# Fitting an antibody to a LYR domain protein

Our target is a Complex 1 LYR domain-containing protein from Opisthokonta, or possibly one domain of it. The site is mostly helical, running along the first helix and onto its neighbours.

Here is the target: MSTDARRRVLRLYKELLYVGQTYPAGFENYFRPKLRAAFKAKASLADPRDIERAINLGEYVYKEIEALHFLKKYRTMKQRYG

And here is our starting antibody Fv: VH: QVQLVESGGGVVHPGRSLRLSCAASGFSISEYDMHWVRQAPGKGLEWVAVIFIWLGYKYYGDSVKGRFTISRDNSKNTLYLQMHSLRAEDTAVYYCAKEDLDVSLSSDDDDLFLIDVWGQGTLVTVSS VL: QSVLTQPPSVSEAPRQRVTISCSGSSSKILSNGPNWYQQLPGKAPKLLIYYNNSRPSGVSDRFSGSKSGTSASLAISGLQSEDEADYYCAAWVYSHLRLVFGTGTKVTVL

Backbone model:
Amino acid sequence: MSTDARRRVLRLYKELLYVGQTYPAGFENYFRPKLRAAFKAKASLADPRDIERAINLGEYVYKEIEALHFLKKYRTMKQRYG
Amino acid sequence: QVQLVESGGGVVHPGRSLRLSCAASGFSISEYDMHWVRQAPGKGLEWVAVIFIWLGYKYYGDSVKGRFTISRDNSKNTLYLQMHSLRAEDTAVYYCAKEDLDVSLSSDDDDLFLIDVWGQGTLVTVSS
Amino acid sequence: QSVLTQPPSVSEAPRQRVTISCSGSSSKILSNGPNWYQQLPGKAPKLLIYYNNSRPSGVSDRFSGSKSGTSASLAISGLQSEDEADYYCAAWVYSHLRLVFGTGTKVTVL
């Protein structure tokens, strides 16, 4: 396993921990345990394709969190204004 | 040898802007998350900001959010802190700091956030 | 919000043992760390203890860390005059997306 590949996986994990704080189902109760399990399963990845798939999954998860946050904001505005 | 050197500090009036620089040597800032931490005279350490290298996310302490911007130029191996709407409370020595990636996923603890190298700091004084 | 509280100062005679507490509002605030930093007068902070009880190369085994519940401690045994400094605990707080430093403790050798 290359040092660069390991660093890429760890950086992605760390950044997803940051964004997962606002996950609607809860960070500690749901998001963090699922994230750890997924990254533990991928921790020894050496194949660049497997690493890229893990990265793409992480970016997809990030976009899902953004979409859920937008829906929450929309419902708050609709409830407040109309 | 790993080294961080801050510059750009000085005396400014309230409401003005200032840009701090941190020149890194002995490592590439493209490979490590980087922080700014400040210390008001006679006071403790206060975390200011972090920039993550991969997805590029930036996070700020509550006291500076909306006024400060962290950024970097990988080609110059330099970290920046752009400060706007400066207040007397922003008077401090500003340190840049390098985070290490020595992490274990084998335990229940996520021991991810380790600042291992600090610069010597640059003084910003906001005074009329 | 998230605060890591330390005593403002502690003092003890040379060659004695001193402990510095670092208290959070809950055990979760200390789950990622703590790290400990030493700041000698007029100097930048220096990493002293990481991940609760690990020492970087070059740090004396006179320094040790521990934690229990909502509190962590740094112990300095065999206290020496060069240990006079400010000491800070630090932890990452997931619920607020920030790095939090303790309030700081000045160690004085009597």
């Amino acid at each position: 396993m290359s040092t660069d590949a390991r660093r890429r996986v760890l950086r992605l994990y760390k950044e997803l921990l940051y964004v997962g704080q606002t996950y609607p189902a809860g960070f500690e109760n749901y998001f963090r345990p699922k994230l750890r399990a997924a990254f533990k399963a991928k921790a020894s990845l050496a194949d660049p394709r497997d690493i890229e798939r893990a990265i793409n999954l992480g970016e997809y998860v990030y976009k899902e969190i953004e979409a859920l946050h937008f829906l929450k904001k929309y419902r708050t505005m609709k409830q407040r204004y109309g | 040898q790993v080294q961080l050197v801050e510059s750009g500090g000085g005396v400014v009036h309230p409401g003005r802007s200032l840009r701090l620089s941190c020149a890194a040597s002995g490592f590439s800032i493209s490979e490590y998350d980087m922080h700014w931490v400040r210390q008001a005279p006679g006071k403790g350490l206060e975390w200011v900001a972090v920039i993550f290298i991969w997805l590029g996310y930036k996070y700020y302490g509550d006291s500076v959010k909306g006024r400060f911007t962290i950024s970097r130029d990988n080609s110059k191996n330099t970290l920046y802190l752009q400060m706007h709407s400066l207040r007397a409370e922003d008077t401090a020595v500003y340190y840049c700091a390098k985070e290490d990636l020595d992490v274990s996923l084998s335990s229940d603890d996520d021991d991810l956030f380790l600042i291992d190298v600090w610069g010597q700091g640059t003084l910003v004084t906001v005074s009329s | 919000q998230s605060v890591l509280t330390q005593p403002p100062s502690v003092s003890e005679a040379p060659r004695q043992r001193v402990t510095i507490s670092c208290s959070g509002s809950s055990s979760k605030i200390l789950s990622n760390g703590p790290n400990w930093y030493q700041q000698l007068p007029g100097k930048a902070p220096k990493l002293l203890i990481y991940y609760n009880n690990s020492r970087p190369s070059g740090v004396s085994d006179r320094f040790s860390g521990s934690k229990s519940g909502t509190s962590a401690s740094l112990a300095i045994s065999g206290l020496q005059s060069e240990d006079e400094a400010d000491y800070y605990c630090a932890a990452w707080v997931y619920s607020h997306l920030r790095l939090v430093f303790g309030t700081g403790t000045k160690v004085t050798v009597l």

Every structure we discuss is a computed model, and every binding outcome is a prediction drawn from those models.

Numbering runs sequentially along each chain. Binder residues are labelled heavy or light, and unlabelled residues belong to the target. A script chooses the replacements and makes them in the parent sequence, the best design so far.

## Heavy L55F + heavy D100E + light Y94L

We begin without a reliable pose, so we cannot say what the old residues touch. The prediction for this variant is tighter binding, and it becomes the parent sequence.

Heavy F55, in CDR-H2, lies against L12, E15, L16 and Y62. Heavy E100, in CDR-H3, forms a salt bridge with R7. Light L94, in CDR-L3, nestles among L17, Y18, Q21 and F27. Two largely hydrophobic patches and a charge pair plausibly anchor the antibody, though we cannot divide the credit.

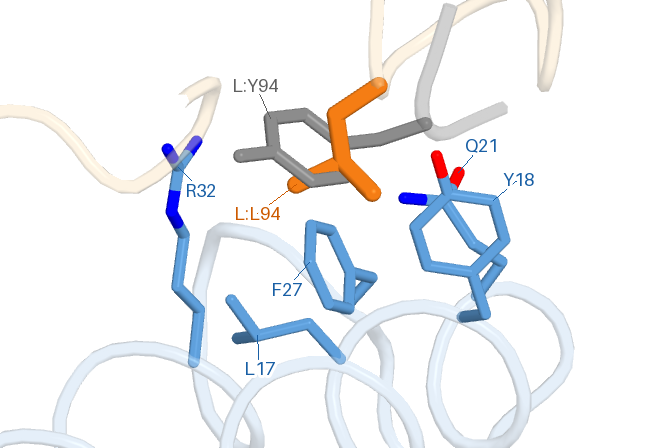
Light Y94L, with the old side chain gray, the new one orange, and target L17, Y18, Q21 and F27 blue. Each close-up shows one of several predicted models, with close polar atoms joined by dashes; some don't hold up in repeat predictions, and the text doesn't count them.

## Heavy V103W + heavy D110E + light S95N

Heavy V103 grazes R6 and L10, and light S95 grazes Q21. Heavy D110 pairs with R32 and R36, hydrogen-bonds to Y13 and touches L17. Against the parent sequence, the variant is computed to be about equivalent, so we keep the parent.

The tryptophan reaches L10 and Y13, the glutamate preserves the polar contacts, and the asparagine remains peripheral. The extra packing brings no evident benefit.

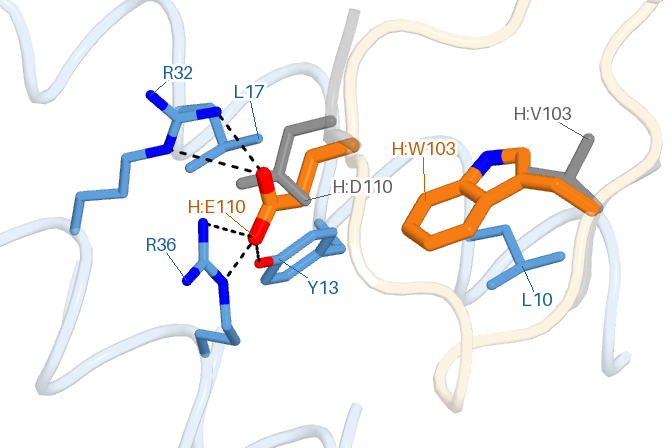
Heavy D110E + heavy V103W near target L10, Y13, R32 and R36.

## Heavy F55M + heavy E99D + heavy D102F

Heavy F55 covers the patch around L12 and Y62, heavy E99 pairs with K14, and heavy D102 has no steady partner. In the model, these replacements appear to impair binding.

No dependable pose emerges. Methionine may fill the patch less well than a ring, or the shorter aspartate may struggle to reach K14.

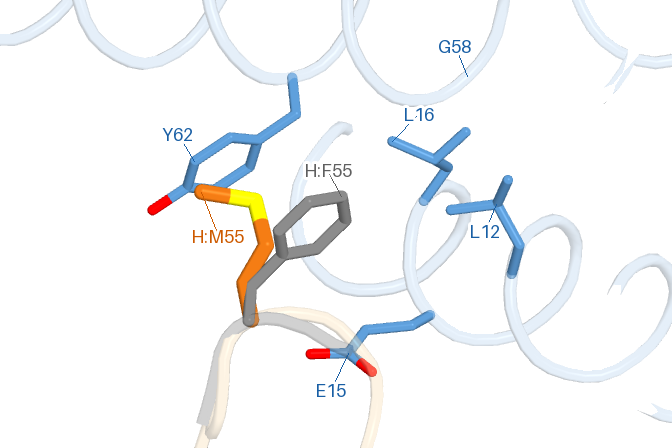
Heavy F55M laid onto the parent's pose, beside target L12, E15, L16 and Y62.

## Heavy E99K + light K28H + light L94W

Heavy E99 pairs with K14, light K28 in CDR-L1 pairs with E28, and light L94 sits by Y18 and F27. The prediction suggests that this combination is strongly unfavorable.

The pose is unresolved, but we can suspect repulsion, since a lysine replaces the acid facing K14. Tryptophan may also crowd the leucine's niche.

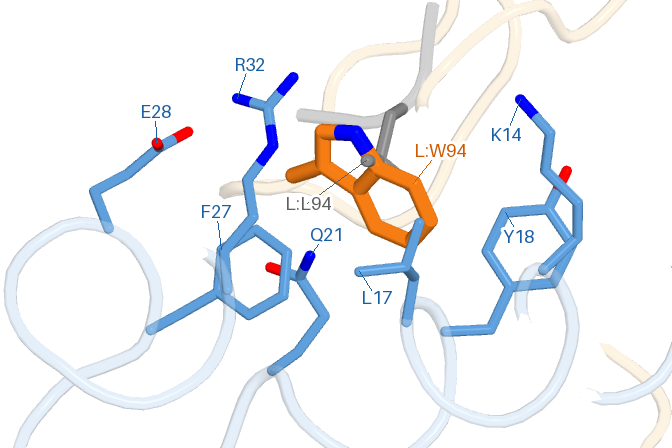
Light L94W near target L17, Y18, Q21 and F27.

## Heavy D33E + heavy F55I + heavy D110Y

Heavy D33, in CDR-H1, pairs with K14 while lying near the like-charged E15. Heavy F55 rests against L12 and Y62, and heavy D110 engages R32 and R36. When you make these replacements, predicted affinity falls.

We have no trustworthy contacts to inspect. Losing the ring at heavy 55 is again a candidate cause.

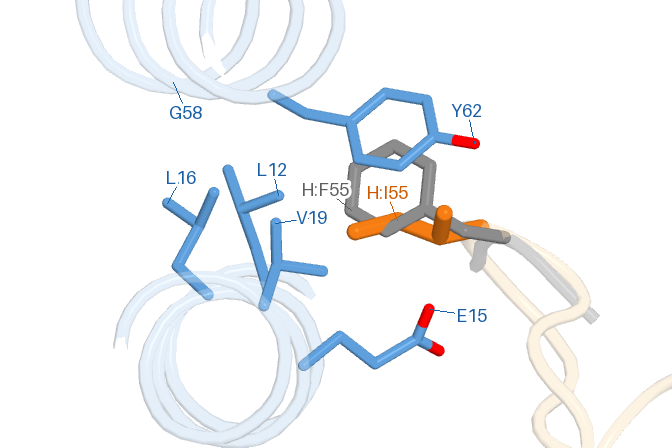
Heavy F55I beside target L12, E15, L16 and Y62.

## Heavy L101V + heavy V103P + heavy D110R

All three sit in CDR-H3. Heavy L101 touches L10 and R11, heavy V103 skims R6 and L10, and heavy D110 holds Y13, R32 and R36. This variant is expected to bind more tightly, and it becomes the parent sequence.

Heavy V101 and heavy P103 lie against the first helix, making backbone hydrogen bonds to R7 and R6 respectively. Heavy R110 has no lasting contact, but heavy D109 takes over the salt bridge to R32. Proline restricts a backbone, so perhaps the loop now holds a better-fitting shape.

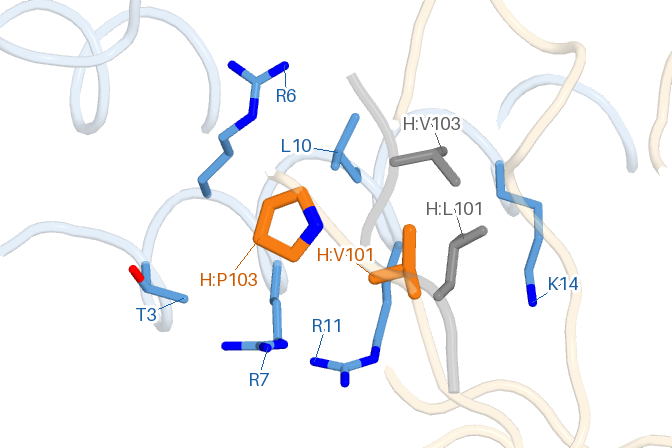
Heavy L101V + heavy V103P along target R6, R7, L10 and R11.

## Heavy F52R + heavy W54I + heavy Y57N

Now consider the CDR-H2 aromatics. Heavy F52 covers K14, E15 and Y18. Heavy W54 contacts R8, R11, L12 and I55, hydrogen-bonding to the R8 backbone, and heavy Y57 touches V19 and Y62. Compared with the parent sequence, modelled binding is worse.

The arginine pairs with E15 but sits near the positive K14, the isoleucine loses R8 and I55, and the asparagine hydrogen-bonds to E15 and Y62. The new polar contacts apparently cannot repay the lost packing.

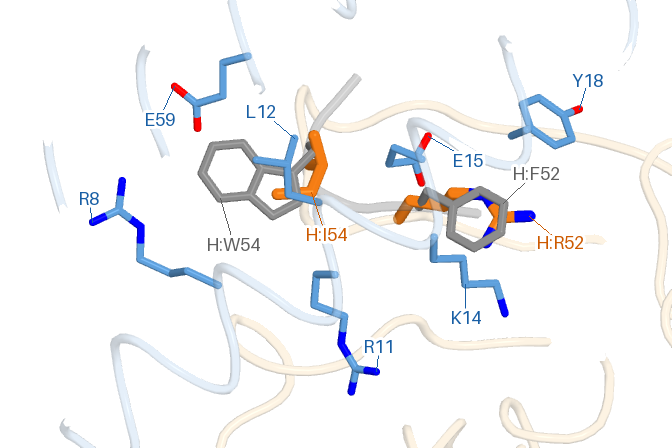
Heavy W54I + heavy F52R near target R8, L12, K14 and E15.

## Heavy D33P + heavy P103H + light R98L

In this parent, heavy D33 only brushes R11 and K14, and light R98 brushes Y18. Heavy P103 sits against R6 and R7. The replacements appear to impair predicted binding severely.

The model finds no convincing placement. Adding one proline and removing another could reshape two loops, but that is conjecture.

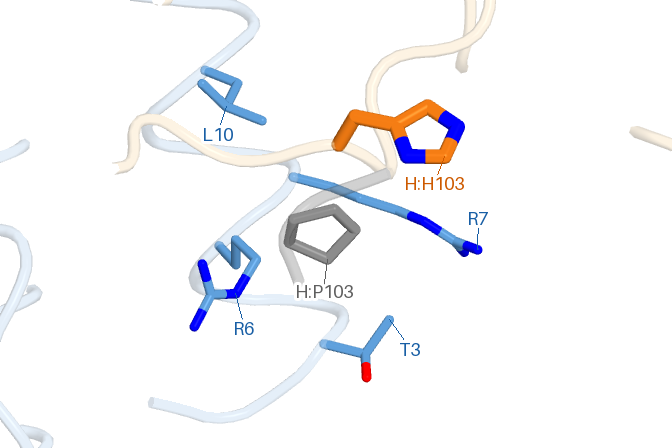
Heavy P103H beside target T3, R6, R7 and L10.

## Heavy F52Y + heavy W54I + heavy F55Y

Together, the three old rings cover the first helix from R8 to Y18 and reach I55 and Y62. It seems from the model that this set is highly unfavorable.

Heavy Y52 loses Y18, heavy I54 loses R8 and I55, and heavy Y55 trades L16 for E59. Heavy D109 also releases R32. Beyond the missing tryptophan, the tyrosine hydroxyls may be costly to bury.

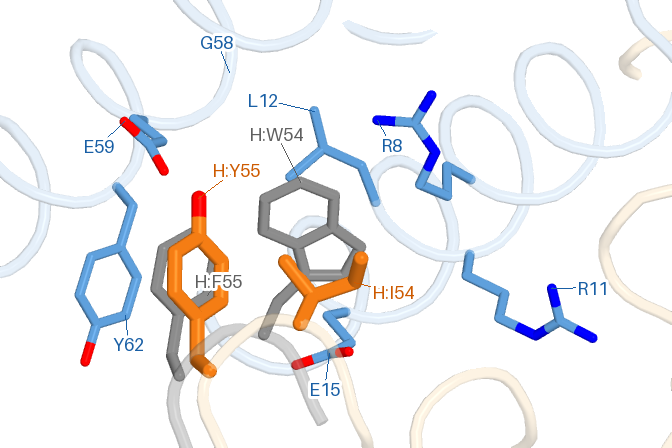
Heavy F55Y + heavy W54I near target R8, L12, E59 and Y62.

## Heavy E99W + heavy P103Q + light W92K

Heavy E99 pairs with K14, heavy P103 holds R6 and R7, and light W92 contacts K14, L17 and Y18. With these replacements, the binder is predicted to grip far less well.

Heavy W99 touches K14 without balancing its charge, heavy Q103 loses R6, and light K92 has no stable contact. Losses along the whole helix probably add up.

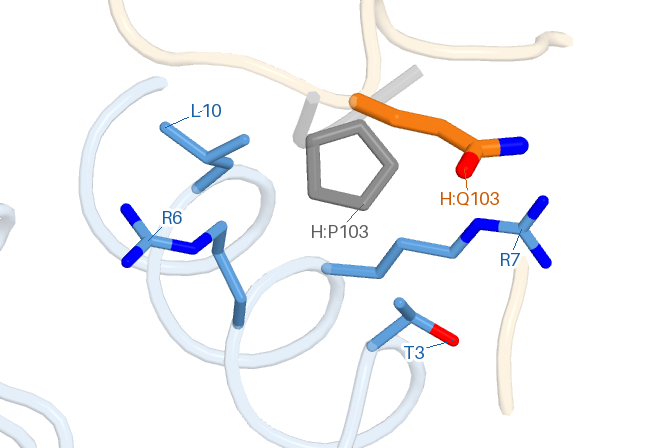
Heavy P103Q beside target T3, R6, R7 and L10.

## Heavy W54Q + heavy D108W + light L94A

Heavy W54 spans R8, R11, L12 and I55, heavy D108 just reaches R36, and light L94 currently leans on R32. Put these replacements in, and computed affinity drops.

Heavy W108 finds L10, Y13, F39 and K40. However, heavy Q54 retains only L12 as a packing partner, and light A94 hardly reaches the target. The new patch seems too little compensation.

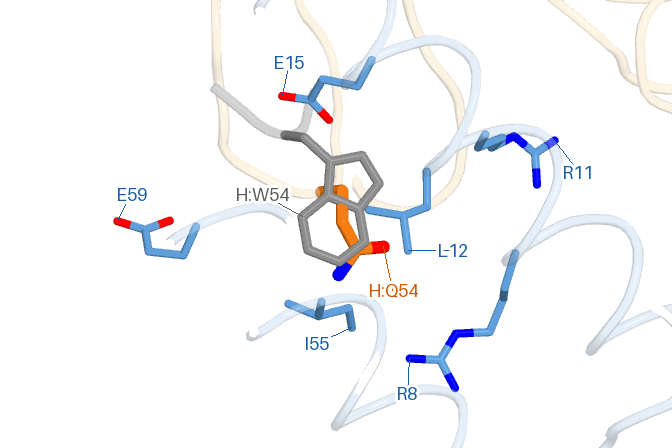
Heavy W54Q near target R8, R11, L12 and I55.

## Heavy F52N + heavy I53V + heavy F55L

Heavy F52 lies over K14, E15 and Y18, heavy I53 grazes R11 and E15, and heavy F55 covers L12, L16 and Y62. This variant is predicted to bind much more loosely.

No reliable pose remains. Removing both phenylalanines plausibly strips CDR-H2 of much of its packing surface.

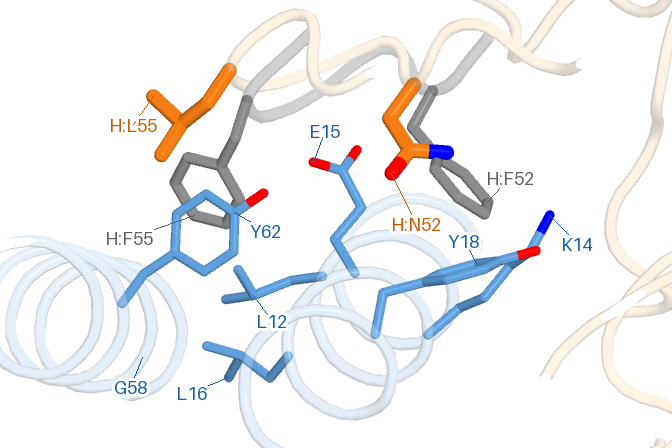
Heavy F55L + heavy F52N near target L12, E15, Y18 and Y62.

## Heavy F52N + heavy F55L + heavy F113I

The same phenylalanine replacements now accompany one at heavy F113, which only skims K14. Set against the parent sequence, the prediction is far worse.

Again the placement is uncertain. Suspicion falls on the shared pair, although we never see it alone.

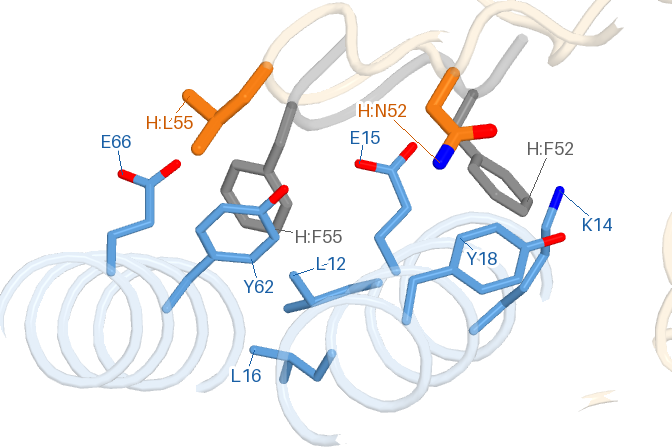
Heavy F55L + heavy F52N near target K14, L16, Y18 and Y62.

## Heavy E99Y + heavy V101Q + light L94E

Heavy E99 pairs with K14, heavy V101 holds R7 and L10, and light L94 touches R32. This combination appears to weaken modelled binding greatly.

The tyrosine gives up the K14 salt bridge, the glutamine loses R7, and neighbouring heavy E100 releases R11. Light E94 pairs with R32 but lies near the acidic E28, probably a poor exchange.

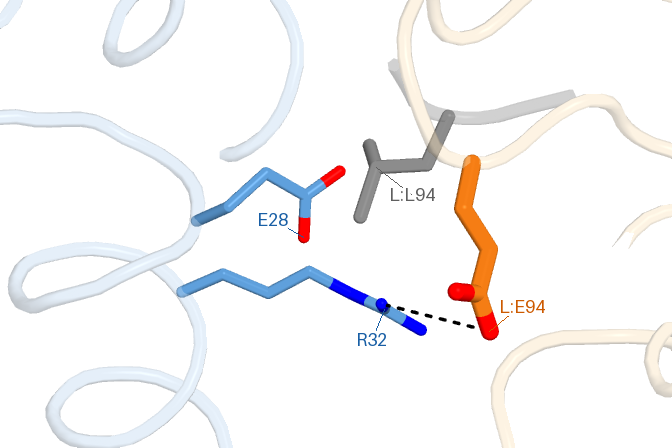
Light L94E beside target E28 and R32, with the parent laid onto the variant's pose.

## Heavy E31R + heavy S106E + light R98V

These residues make only glancing contacts: heavy E31 with R11, heavy S106 with L10, and light R98 with Y18. The model suggests that the replacements are favorable, and we carry them forward.

Heavy R31, in CDR-H1, pairs with D4 and makes a backbone hydrogen bond to R11, despite sitting near R8. Light V98 settles against Y18, while heavy E106 has no steady partner. The new charge pair and hydrophobic contact may both contribute.

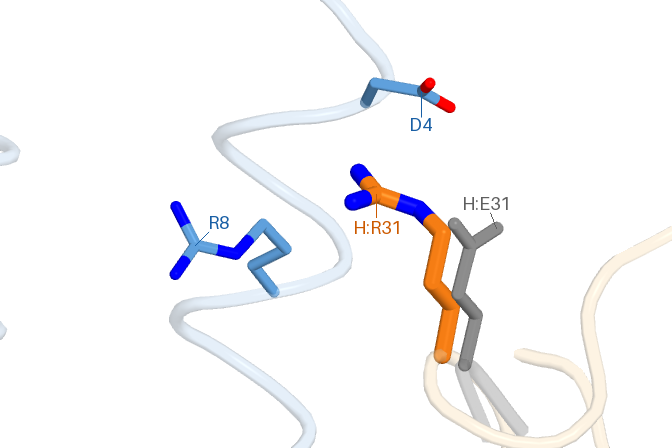
Heavy E31R near target D4 and R8.

## Heavy I29F + heavy Y57T + heavy S107I

Heavy Y57 touches V19 and Y62 and makes a backbone hydrogen bond to E15. Neither heavy I29 nor heavy S107 has a consistent contact. When you introduce the three replacements, predicted affinity rises, giving us a new parent sequence.

Heavy T57 gives up Y62 but adds a hydrogen bond to E15. Heavy I107 covers L10, Y13 and F39, plausibly burying hydrophobic surface. Heavy F29 stays off the target, so contacts cannot explain any part it plays.

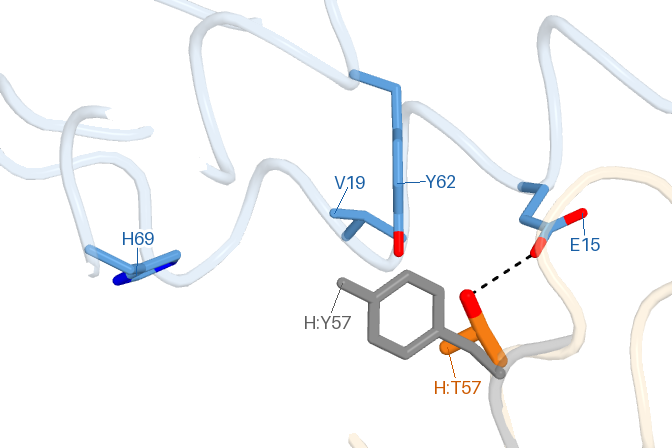
Heavy Y57T beside target E15, V19 and Y62.

## Heavy F52Y + heavy I107A + heavy D108W

Heavy F52 covers K14, E15 and Y18, heavy I107 covers L10, Y13 and F39, and heavy D108 brushes R36 and K40. With this set, the expected grip is weaker.

Heavy W108 takes over the patch that the alanine largely vacates. Meanwhile, heavy Y52 loses K14, and heavy D33 loses the salt bridge it has there in the parent. The cost may lie around that lysine.

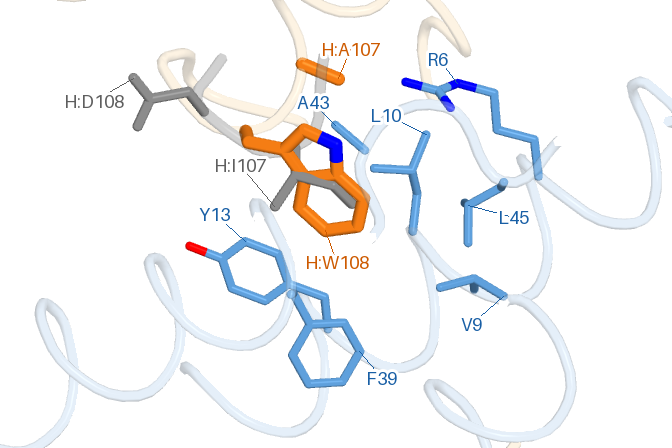
Heavy D108W + heavy I107A near target L10, Y13, F39 and A43.

## Heavy F52E + heavy G56Q + heavy R110Y

Heavy F52 spans K14, E15 and Y18, heavy G56 grazes E15, and heavy R110 has no regular partner. The prediction is much looser binding.

Heavy E52 pairs with K14 but sits close to E15, while the other two gain no contacts. As with arginine earlier, a charge here meets both attraction and repulsion, so a nonpolar ring probably suits it better.

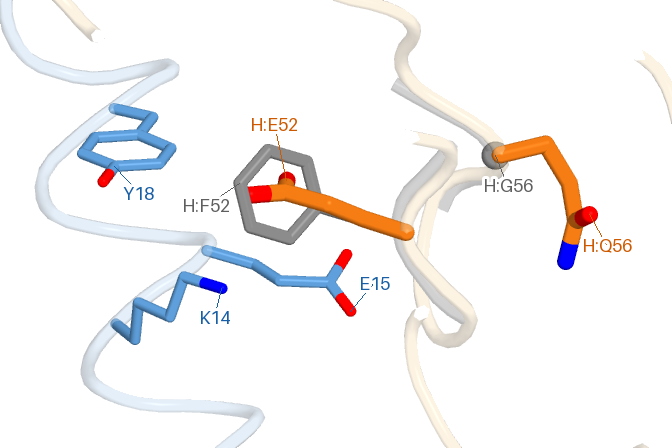
Heavy F52E + heavy G56Q beside target K14, E15 and Y18.

## The resulting design and what the target favors

Our best design carries heavy I29F + E31R + L55F + Y57T + D100E + L101V + V103P + S106E + S107I + D110R and light Y94L + R98V. It is predicted to bind far better than the start, with moderate confidence in the modelled interface.

Here is its sequence: VH: QVQLVESGGGVVHPGRSLRLSCAASGFSFSRYDMHWVRQAPGKGLEWVAVIFIWFGTKYYGDSVKGRFTISRDNSKNTLYLQMHSLRAEDTAVYYCAKEEVDPSLEIDDRDLFLIDVWGQGTLVTVSS VL: QSVLTQPPSVSEAPRQRVTISCSGSSSKILSNGPNWYQQLPGKAPKLLIYYNNSRPSGVSDRFSGSKSGTSASLAISGLQSEDEADYYCAAWVLSHLVLVFGTGTKVTVL

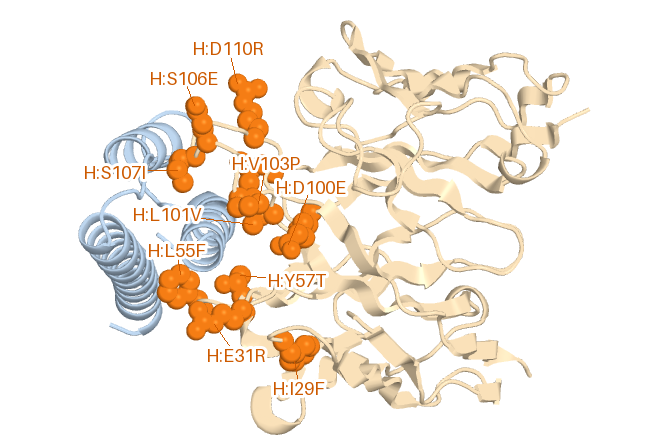
The final complex, with the target pale blue, the binder pale orange and the replaced side chains as orange spheres.

So what does this target want? The predictions favor an aromatic core around L12 and E15, made of heavy F52, heavy W54 and heavy F55, with heavy T57 hydrogen-bonding alongside. They favor acids facing the helix's basic residues: heavy D33 and heavy E99 at K14, and heavy E100 at R7 and R11.

Around that core, they favor heavy R31 opposite D4, with compact heavy V101 and heavy P103 against R7. Aliphatic side chains suit the flanks: heavy I107 on L10, Y13 and F39, and light L94 and light V98 on Y18.

Because the replacements come in groups, these individual preferences remain inferences. With that caution, the predictions argue against shrinking the core rings, adding hydroxyls or charges to them, or giving up heavy E99 or heavy P103.